Engineer: The feature that stands out on this target is a tryptophan lying among greasy side chains, with charged residues close by. The target is the DUF2917 domain-containing protein from Azovibrio restrictus, and the binder is a nanobody.
Target sequence: MKTLSFTLEHGKLLRLEGAQAWEVRCQGGALMLSGPWPLGDVELHPGQSCTLPTAGLVLAEAWGASRLSLAPPADQPLRRSFAAAHVFQCS
Starting nanobody: QVQLQESGGGLVQAGGSLRLSCAASGNPSSISLMGWYRQAPGKEREFVAAILNVEGTSYADSVKGRFTISRDNAKNTVYLQMNSLKPEDTAVYYCASMLANYWGQGTQVTVSS
How does the starting design sit on that site?

Analyst: The tryptophan is W22 of the target. Around it lie L4, F6, L14, L16, A19 and L70, while K12, R15 and E17 supply charge. Numbering simply runs along each chain as shown. In the starting model, the nanobody's L99, in CDR3, rests against L16, A19 and W22. M98 beside it touches M1 and L4. From CDR1, L33 reaches L4, F6 and W22, S29 hydrogen-bonds to E17, and the S32 side chain hydrogen-bonds to the backbone of R15. L52 and S58 in CDR2 cover F6, with L52 also on L14, and framework residue F47 meets L4. Every structure and every binding outcome we discuss is a computer prediction; nothing has been measured.

Engineer: Take L52M in CDR2 together with N101L in CDR3. Is the pair likely to be harmful to binding?

Analyst: Yes, strongly harmful by prediction, so the working design keeps L52 and N101. Before the change, L52 sits on the target's F6 and L14, and N101 only grazes M1. Afterwards neither new side chain has a reliably modelled position, so there are no new contacts to read. Both replacements are nonpolar, so lost greasiness is not an obvious explanation, and the pair doesn't show which mutation does the damage.

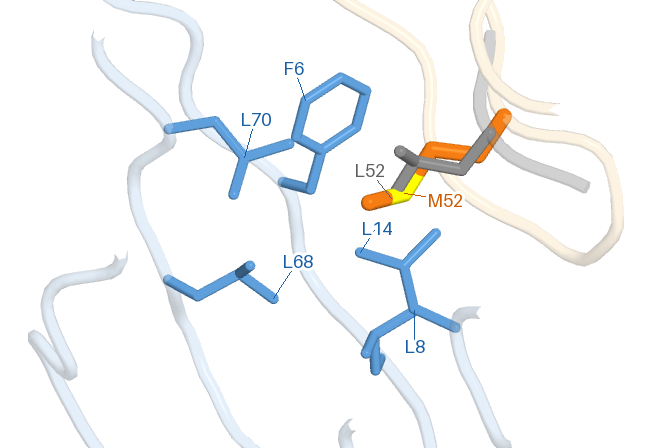
Close-up of L52M, with target residues F6, L8, L14, L68 and L70 drawn; the old side chain is gray, the new one orange and the target blue. Here and below, any dashes link polar atoms that lie close in one sampled model; only those that persist from model to model count as bonds in the text.

Engineer: Next is L99F, at the CDR3 position facing W22. How does that variant stack up against the working design on binding?

Analyst: Ahead of it, by a plain margin in the predictions, so F99 is carried forward. L99 touches the target's L16, A19 and W22. F99 keeps all three and adds G18 and L70, while L52 of the nanobody also picks up L16. The likely reason is size: a broad, nonpolar aromatic ring can cover more of this greasy pocket than leucine does.

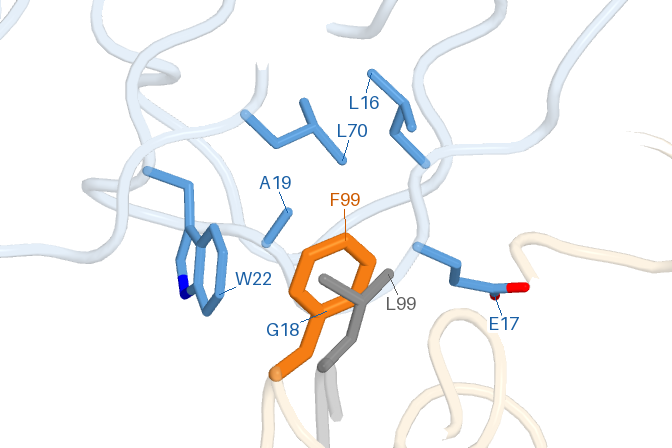
Close-up of L99F, with target residues L16, E17, G18, A19, W22 and L70 drawn.

Engineer: Now two histidines, S29H in CDR1 and F99H in CDR3. Tell me if they compromise binding.

Analyst: Yes, predicted binding is badly compromised, and the working design keeps S29 and F99. S29 had been resting against the target's E17, and F99 had been filling the pocket formed by L16, G18, A19, W22 and L70. Neither histidine is placed with confidence. Histidine is more polar than phenylalanine, which may suit that pocket poorly, but with two mutations made together the blame can't be assigned.

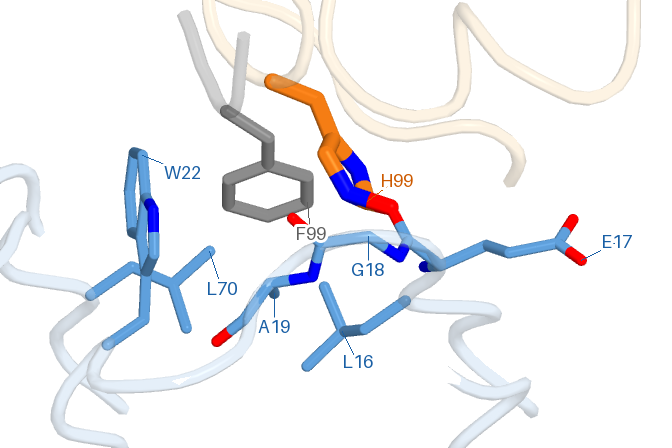
Close-up of F99H, with target residues L16, E17, G18, A19, W22 and L70 drawn.

Engineer: I'm planning to introduce N53F, in CDR2 near the target's R15. What happens to binding?

Analyst: Binding stays about where it is, according to the predictions, and the working design keeps N53. The asparagine side chain hydrogen-bonds to the R15 backbone and also lies against that residue. F53 settles on nothing in the target. Meanwhile the nanobody's S32 gains contact with E17, and V54 gains contact with R15. Those gains may offset the loss, which would make N53 helpful but replaceable.

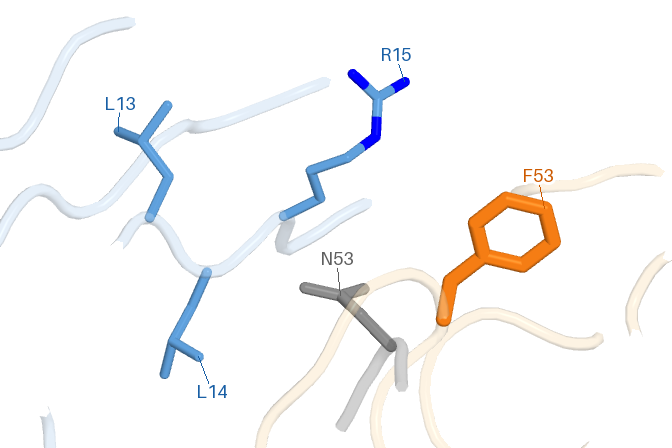
Close-up of N53F, with target residues L13, L14 and R15 drawn.

Engineer: Then a CDR3 pair on either side of F99: M98L and A100Y. Is this likely to be harmful to binding?

Analyst: No, the pair is predicted to be beneficial, by a plain margin, and both mutations enter the working design. M98 touches only the target's L4 beforehand; L98 instead meets M1 and W22. A100 has no steady contact, whereas Y100 lies against E17 and G18. The one loss is L52's contact with L16. Tyrosine's larger surface plausibly helps at a position that alanine leaves empty, but the pair doesn't reveal how much each mutation contributes.

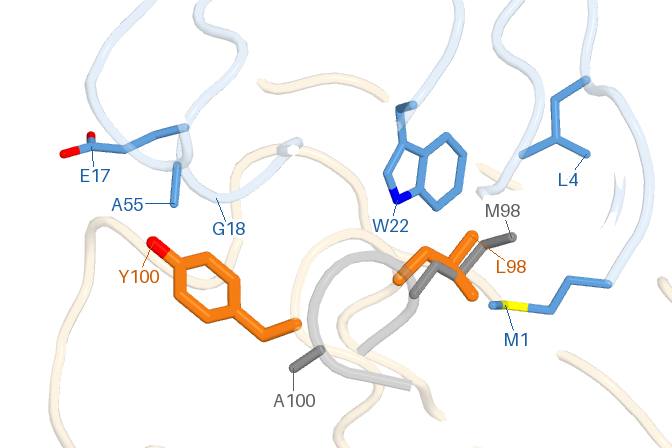
Close-up of M98L and A100Y, with target residues M1, L4, E17, G18, W22 and A55 drawn.

Engineer: What about F99Y, which keeps the ring and adds a hydroxyl? How does it compare with the working design on binding?

Analyst: Far behind it, by prediction, so F99 stays. The phenylalanine touches the target's L16, G18, A19, W22 and L70. Y99 holds on to G18, A19 and W22 and touches E17, but gives up L16 and L70. The salt bridge between the nanobody's E55 and the target's K12 disappears too. A polar hydroxyl is probably unwelcome among those leucines.

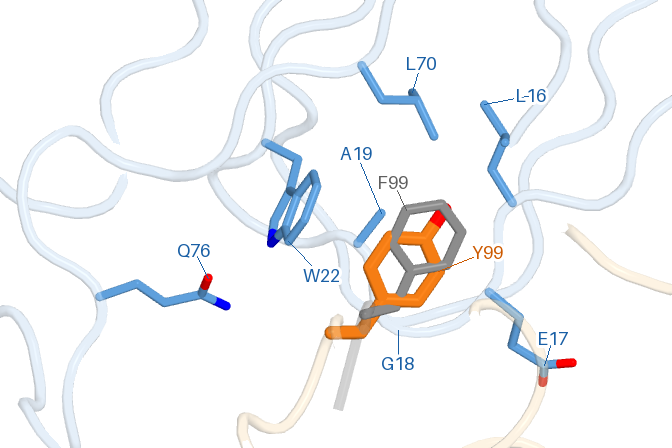
Close-up of F99Y, with target residues L16, E17, G18, A19, W22, L70 and Q76 drawn.

Engineer: Consider E55D in CDR2 with Y100P in CDR3. Tell me if the combination compromises binding.

Analyst: Yes, binding is predicted to be plainly weaker, and the working design retains E55 and Y100. E55 pairs with the target's K12, though E9, another negative charge, is close by. D55 preserves the salt bridge. P100, in contrast, loses the tyrosine's contacts with E17 and G18. Elsewhere S32 gains a hydrogen bond to the R15 backbone and V54 touches K12, while L33 loses W22 and F99 loses G18. The missing tyrosine surface is a plausible cause, but the two mutations aren't separated.

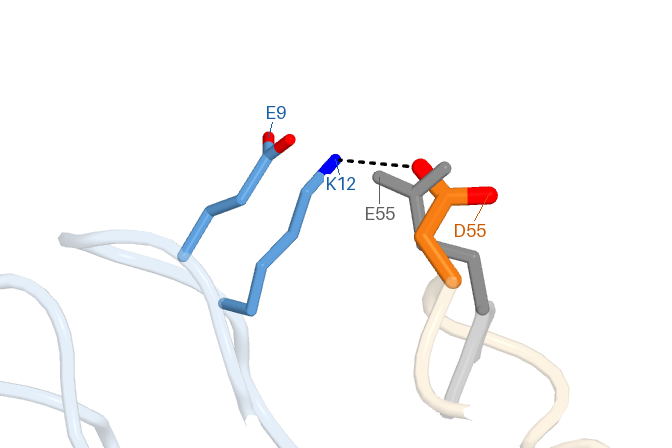
Close-up of E55D, with target residues E9 and K12 drawn.

Engineer: I'm planning to introduce S58D in CDR2 and L98R in CDR3, one negative charge and one positive. What happens to binding?

Analyst: Binding drops sharply in the predictions, so S58 and L98 remain. The S58 side chain hydrogen-bonds to the backbone of the target's S5 and touches F6, while L98 rests on M1 and W22. Neither charged replacement has a trustworthy position in the model. Putting charge against nonpolar surface is a likely problem, though the pair can't say which substitution matters more.

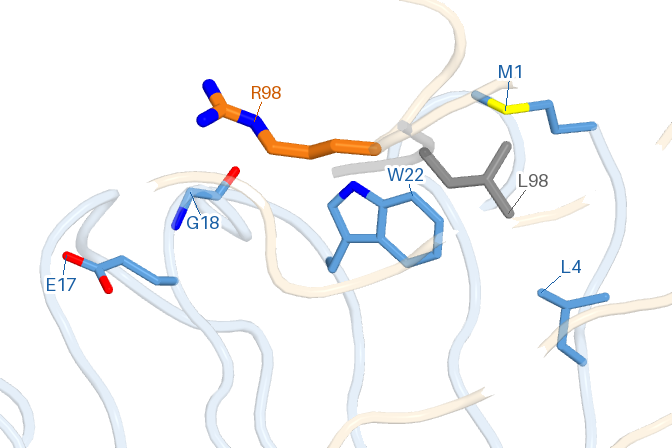
L98R laid onto the earlier design's pose, with target residues M1, L4, E17, G18 and W22 drawn.

Engineer: Let's look at two aromatics, T57F in CDR2 and L98Y in CDR3. Is that likely to be harmful to binding?

Analyst: Yes, very harmful as predicted, and the working design keeps T57 and L98. Position 57 only grazes the target's S5 and F6, before and after. Y98 retains M1 and W22 and even adds L4, yet the nanobody's L33 loses its contact with W22. Tyrosine may be crowding its neighbor, but the contacts don't fully account for so large a drop, and the mutations were made together.

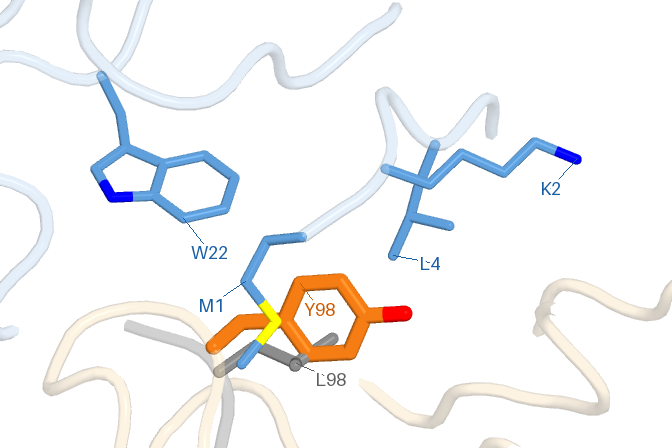
Close-up of L98Y, with target residues M1, K2, L4 and W22 drawn.

Engineer: Back to F99H, this time by itself. How does it stack up against the working design on binding?

Analyst: Far behind, by prediction, so F99 stays. The phenylalanine's contacts with the target's L16, G18, A19, W22 and L70 have no dependable replacement, because H99 isn't confidently placed. With S29 untouched, this shows that histidine at 99 is enough to spoil the prediction in the present design. Its polarity is the likely fault.

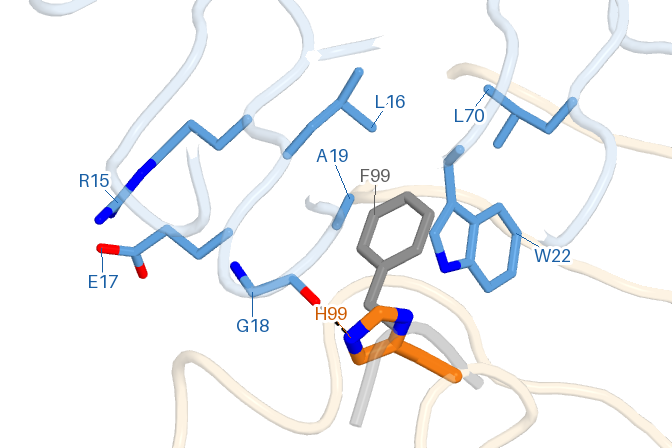
Close-up of F99H as a single mutation, with target residues R15, L16, E17, G18, A19, W22 and L70 drawn.

Engineer: And F99L, which restores the original leucine now that L98 and Y100 flank it? Tell me if it compromises binding.

Analyst: Yes, predicted binding is severely compromised, and F99 is retained. L99 reaches only the target's A19 and W22, losing L16, G18 and L70. Its neighbor L98 also lets go of W22. Leucine is just as greasy in character, so the smaller side chain is the probable weakness.

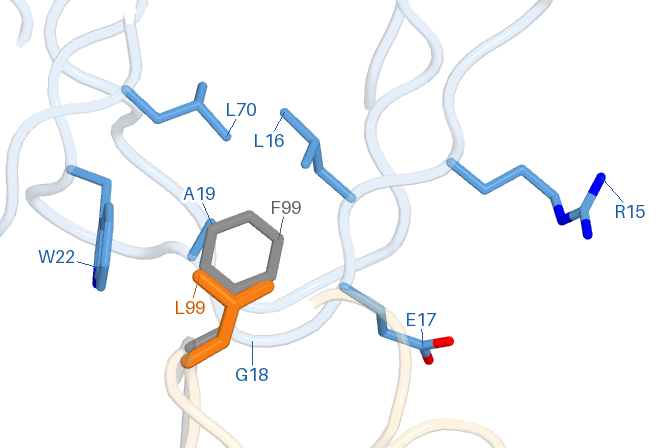
Close-up of F99L, with target residues R15, L16, E17, G18, A19, W22 and L70 drawn.

Engineer: I'm planning to introduce N101Q, a slightly longer amide at the end of CDR3. What happens to binding?

Analyst: Binding decreases plainly in the predictions, so N101 stays. The asparagine barely meets the target's M1, and Q101 has no steady contact at all. Losing so slight a touch hardly explains the result, and the contacts offer no better reason.

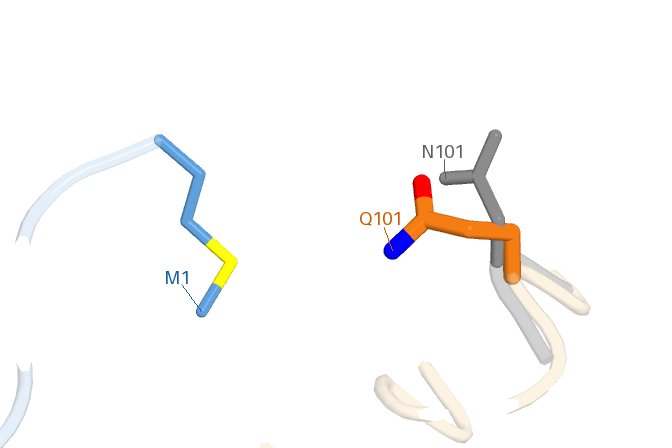
Close-up of N101Q, with target residue M1 drawn.

Engineer: S58Y puts a large aromatic in CDR2 where a small serine sits. Is it likely to be harmful to binding?

Analyst: No, it is likely neutral by prediction, and the working design keeps S58. The serine side chain's hydrogen bond to the S5 backbone and its contact with F6 give way to tyrosine contacts with the target's K2, L4 and S5. The nanobody's A50 also gains L4, and L52 gains L16. The added surface probably compensates for the lost hydrogen bond, with no net advantage.

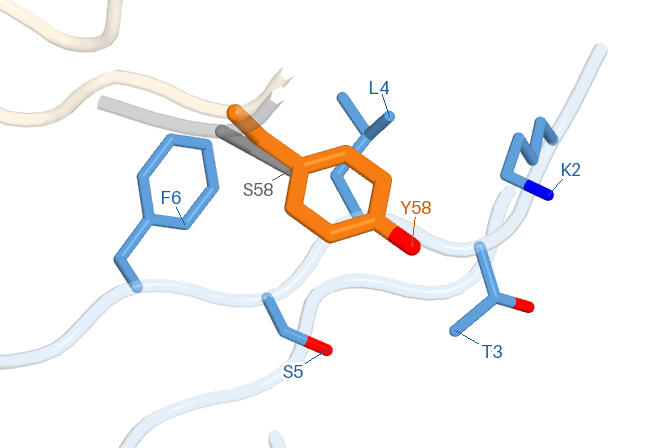
Close-up of S58Y, with target residues K2, T3, L4, S5 and F6 drawn.

Engineer: Next, G56T, which gives a bare CDR2 glycine a side chain. How does that compare with the working design on binding?

Analyst: Far ahead of it in the predictions, so T56 is carried forward. G56 merely brushes the target's F6, T7 and L8. T56 makes proper contact with F6 and L14. Alongside that, the S32 side chain hydrogen-bonds to the R15 backbone and L52 reaches L16. The simplest inference is that a modest side chain fills space that glycine leaves open.

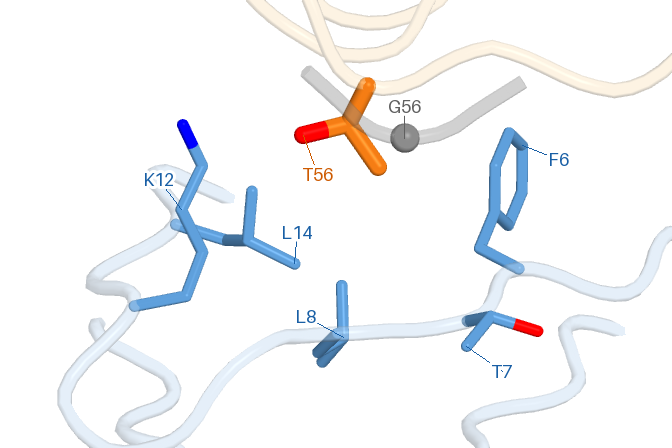
Close-up of G56T, with target residues F6, T7, L8, K12 and L14 drawn.

Engineer: Now E55Y, right beside T56. Tell me if it compromises binding.

Analyst: Yes, the predicted loss is large, and E55 stays. The glutamate forms a salt bridge with the target's K12. Y55 has no reliable position, and it carries no negative charge to answer that lysine, which is the likely reason for the fall.

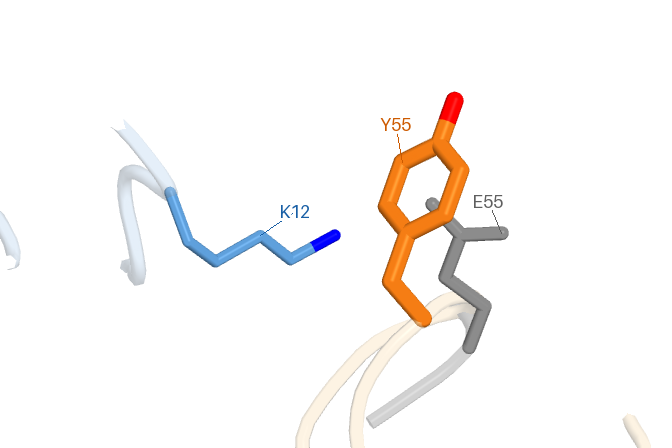
E55Y laid onto the earlier design's pose, with target residue K12 drawn.

Engineer: I'm planning to introduce L33Y in CDR1, another position facing W22. What happens to binding?

Analyst: Binding falls heavily, according to the predictions, so L33 remains. The leucine touches the target's L4 and W22, whereas the tyrosine can't be placed with confidence. Greater bulk and an added hydroxyl probably fit this nonpolar spot badly.

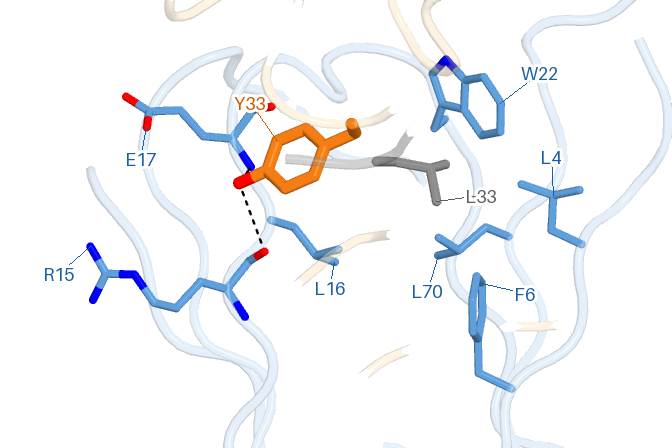
Close-up of L33Y, with target residues L4, F6, R15, L16, E17, W22 and L70 drawn.

Engineer: Then F99V, a small nonpolar side chain in the W22 pocket. Is it likely to be harmful to binding?

Analyst: Yes, very harmful by prediction, and F99 stays. V99 touches only the target's G18 and A19, abandoning L16, W22 and L70. Nearby, S32 loses its hydrogen bond to the R15 backbone, L52 loses L16, and L98 loses W22. Valine is probably too small to fill the pocket.

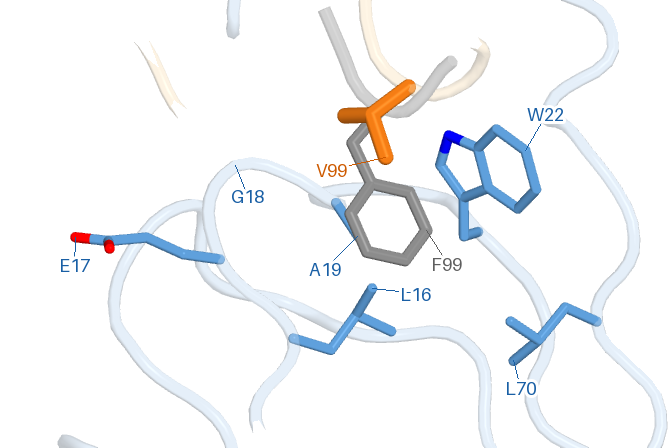
Close-up of F99V, with target residues L16, E17, G18, A19, W22 and L70 drawn.

Engineer: Which design comes out on top, and what does it change?

Analyst: The best is the working design with G56T, M98L, L99F and A100Y. It is predicted to bind far better than the starting nanobody, and its interface is modelled with confidence.
Final nanobody: QVQLQESGGGLVQAGGSLRLSCAASGNPSSISLMGWYRQAPGKEREFVAAILNVETTSYADSVKGRFTISRDNAKNTVYLQMNSLKPEDTAVYYCASLFYNYWGQGTQVTVSS

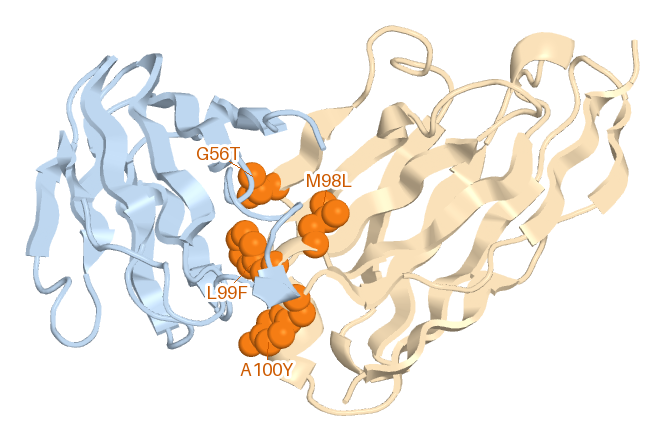
The whole final complex, with the target pale blue, the binder pale orange and the side chains that differ from the start shown as orange spheres.

Engineer: So what does this target want from a binder?

Analyst: Above all, the predictions favor a large, purely nonpolar aromatic at nanobody position 99, against the target's L16, G18, A19, W22 and L70. Phenylalanine suits it; leucine and valine are too small, and tyrosine and histidine bring polarity. Leucine at 33 supports that center on L4 and W22, and tyrosine is a poor substitute there.

In CDR2, a negative charge at 55 should face K12. Glutamate is the safe choice, since aspartate keeps the salt bridge but was tried only alongside Y100P. Threonine at 56 is strongly favored over glycine, covering F6 and L14. L52 covers F6, L14 and L16, and is best left alone, though methionine there was never tested separately.

Leucine at 98 and tyrosine at 100 are favored as a pair, with their individual shares unknown. Arginine or tyrosine at 98 appears only in losing pairs, so caution is sensible rather than certainty. N101 also merits keeping, for reasons the contacts don't reveal.

Polar contacts at the edge are more forgiving. N53 and S58 both hydrogen-bond to the target's backbone, yet each tolerates an aromatic with little predicted change. What to avoid is polarity or lost volume in the W22 pocket, and loss of the negative charge opposite K12.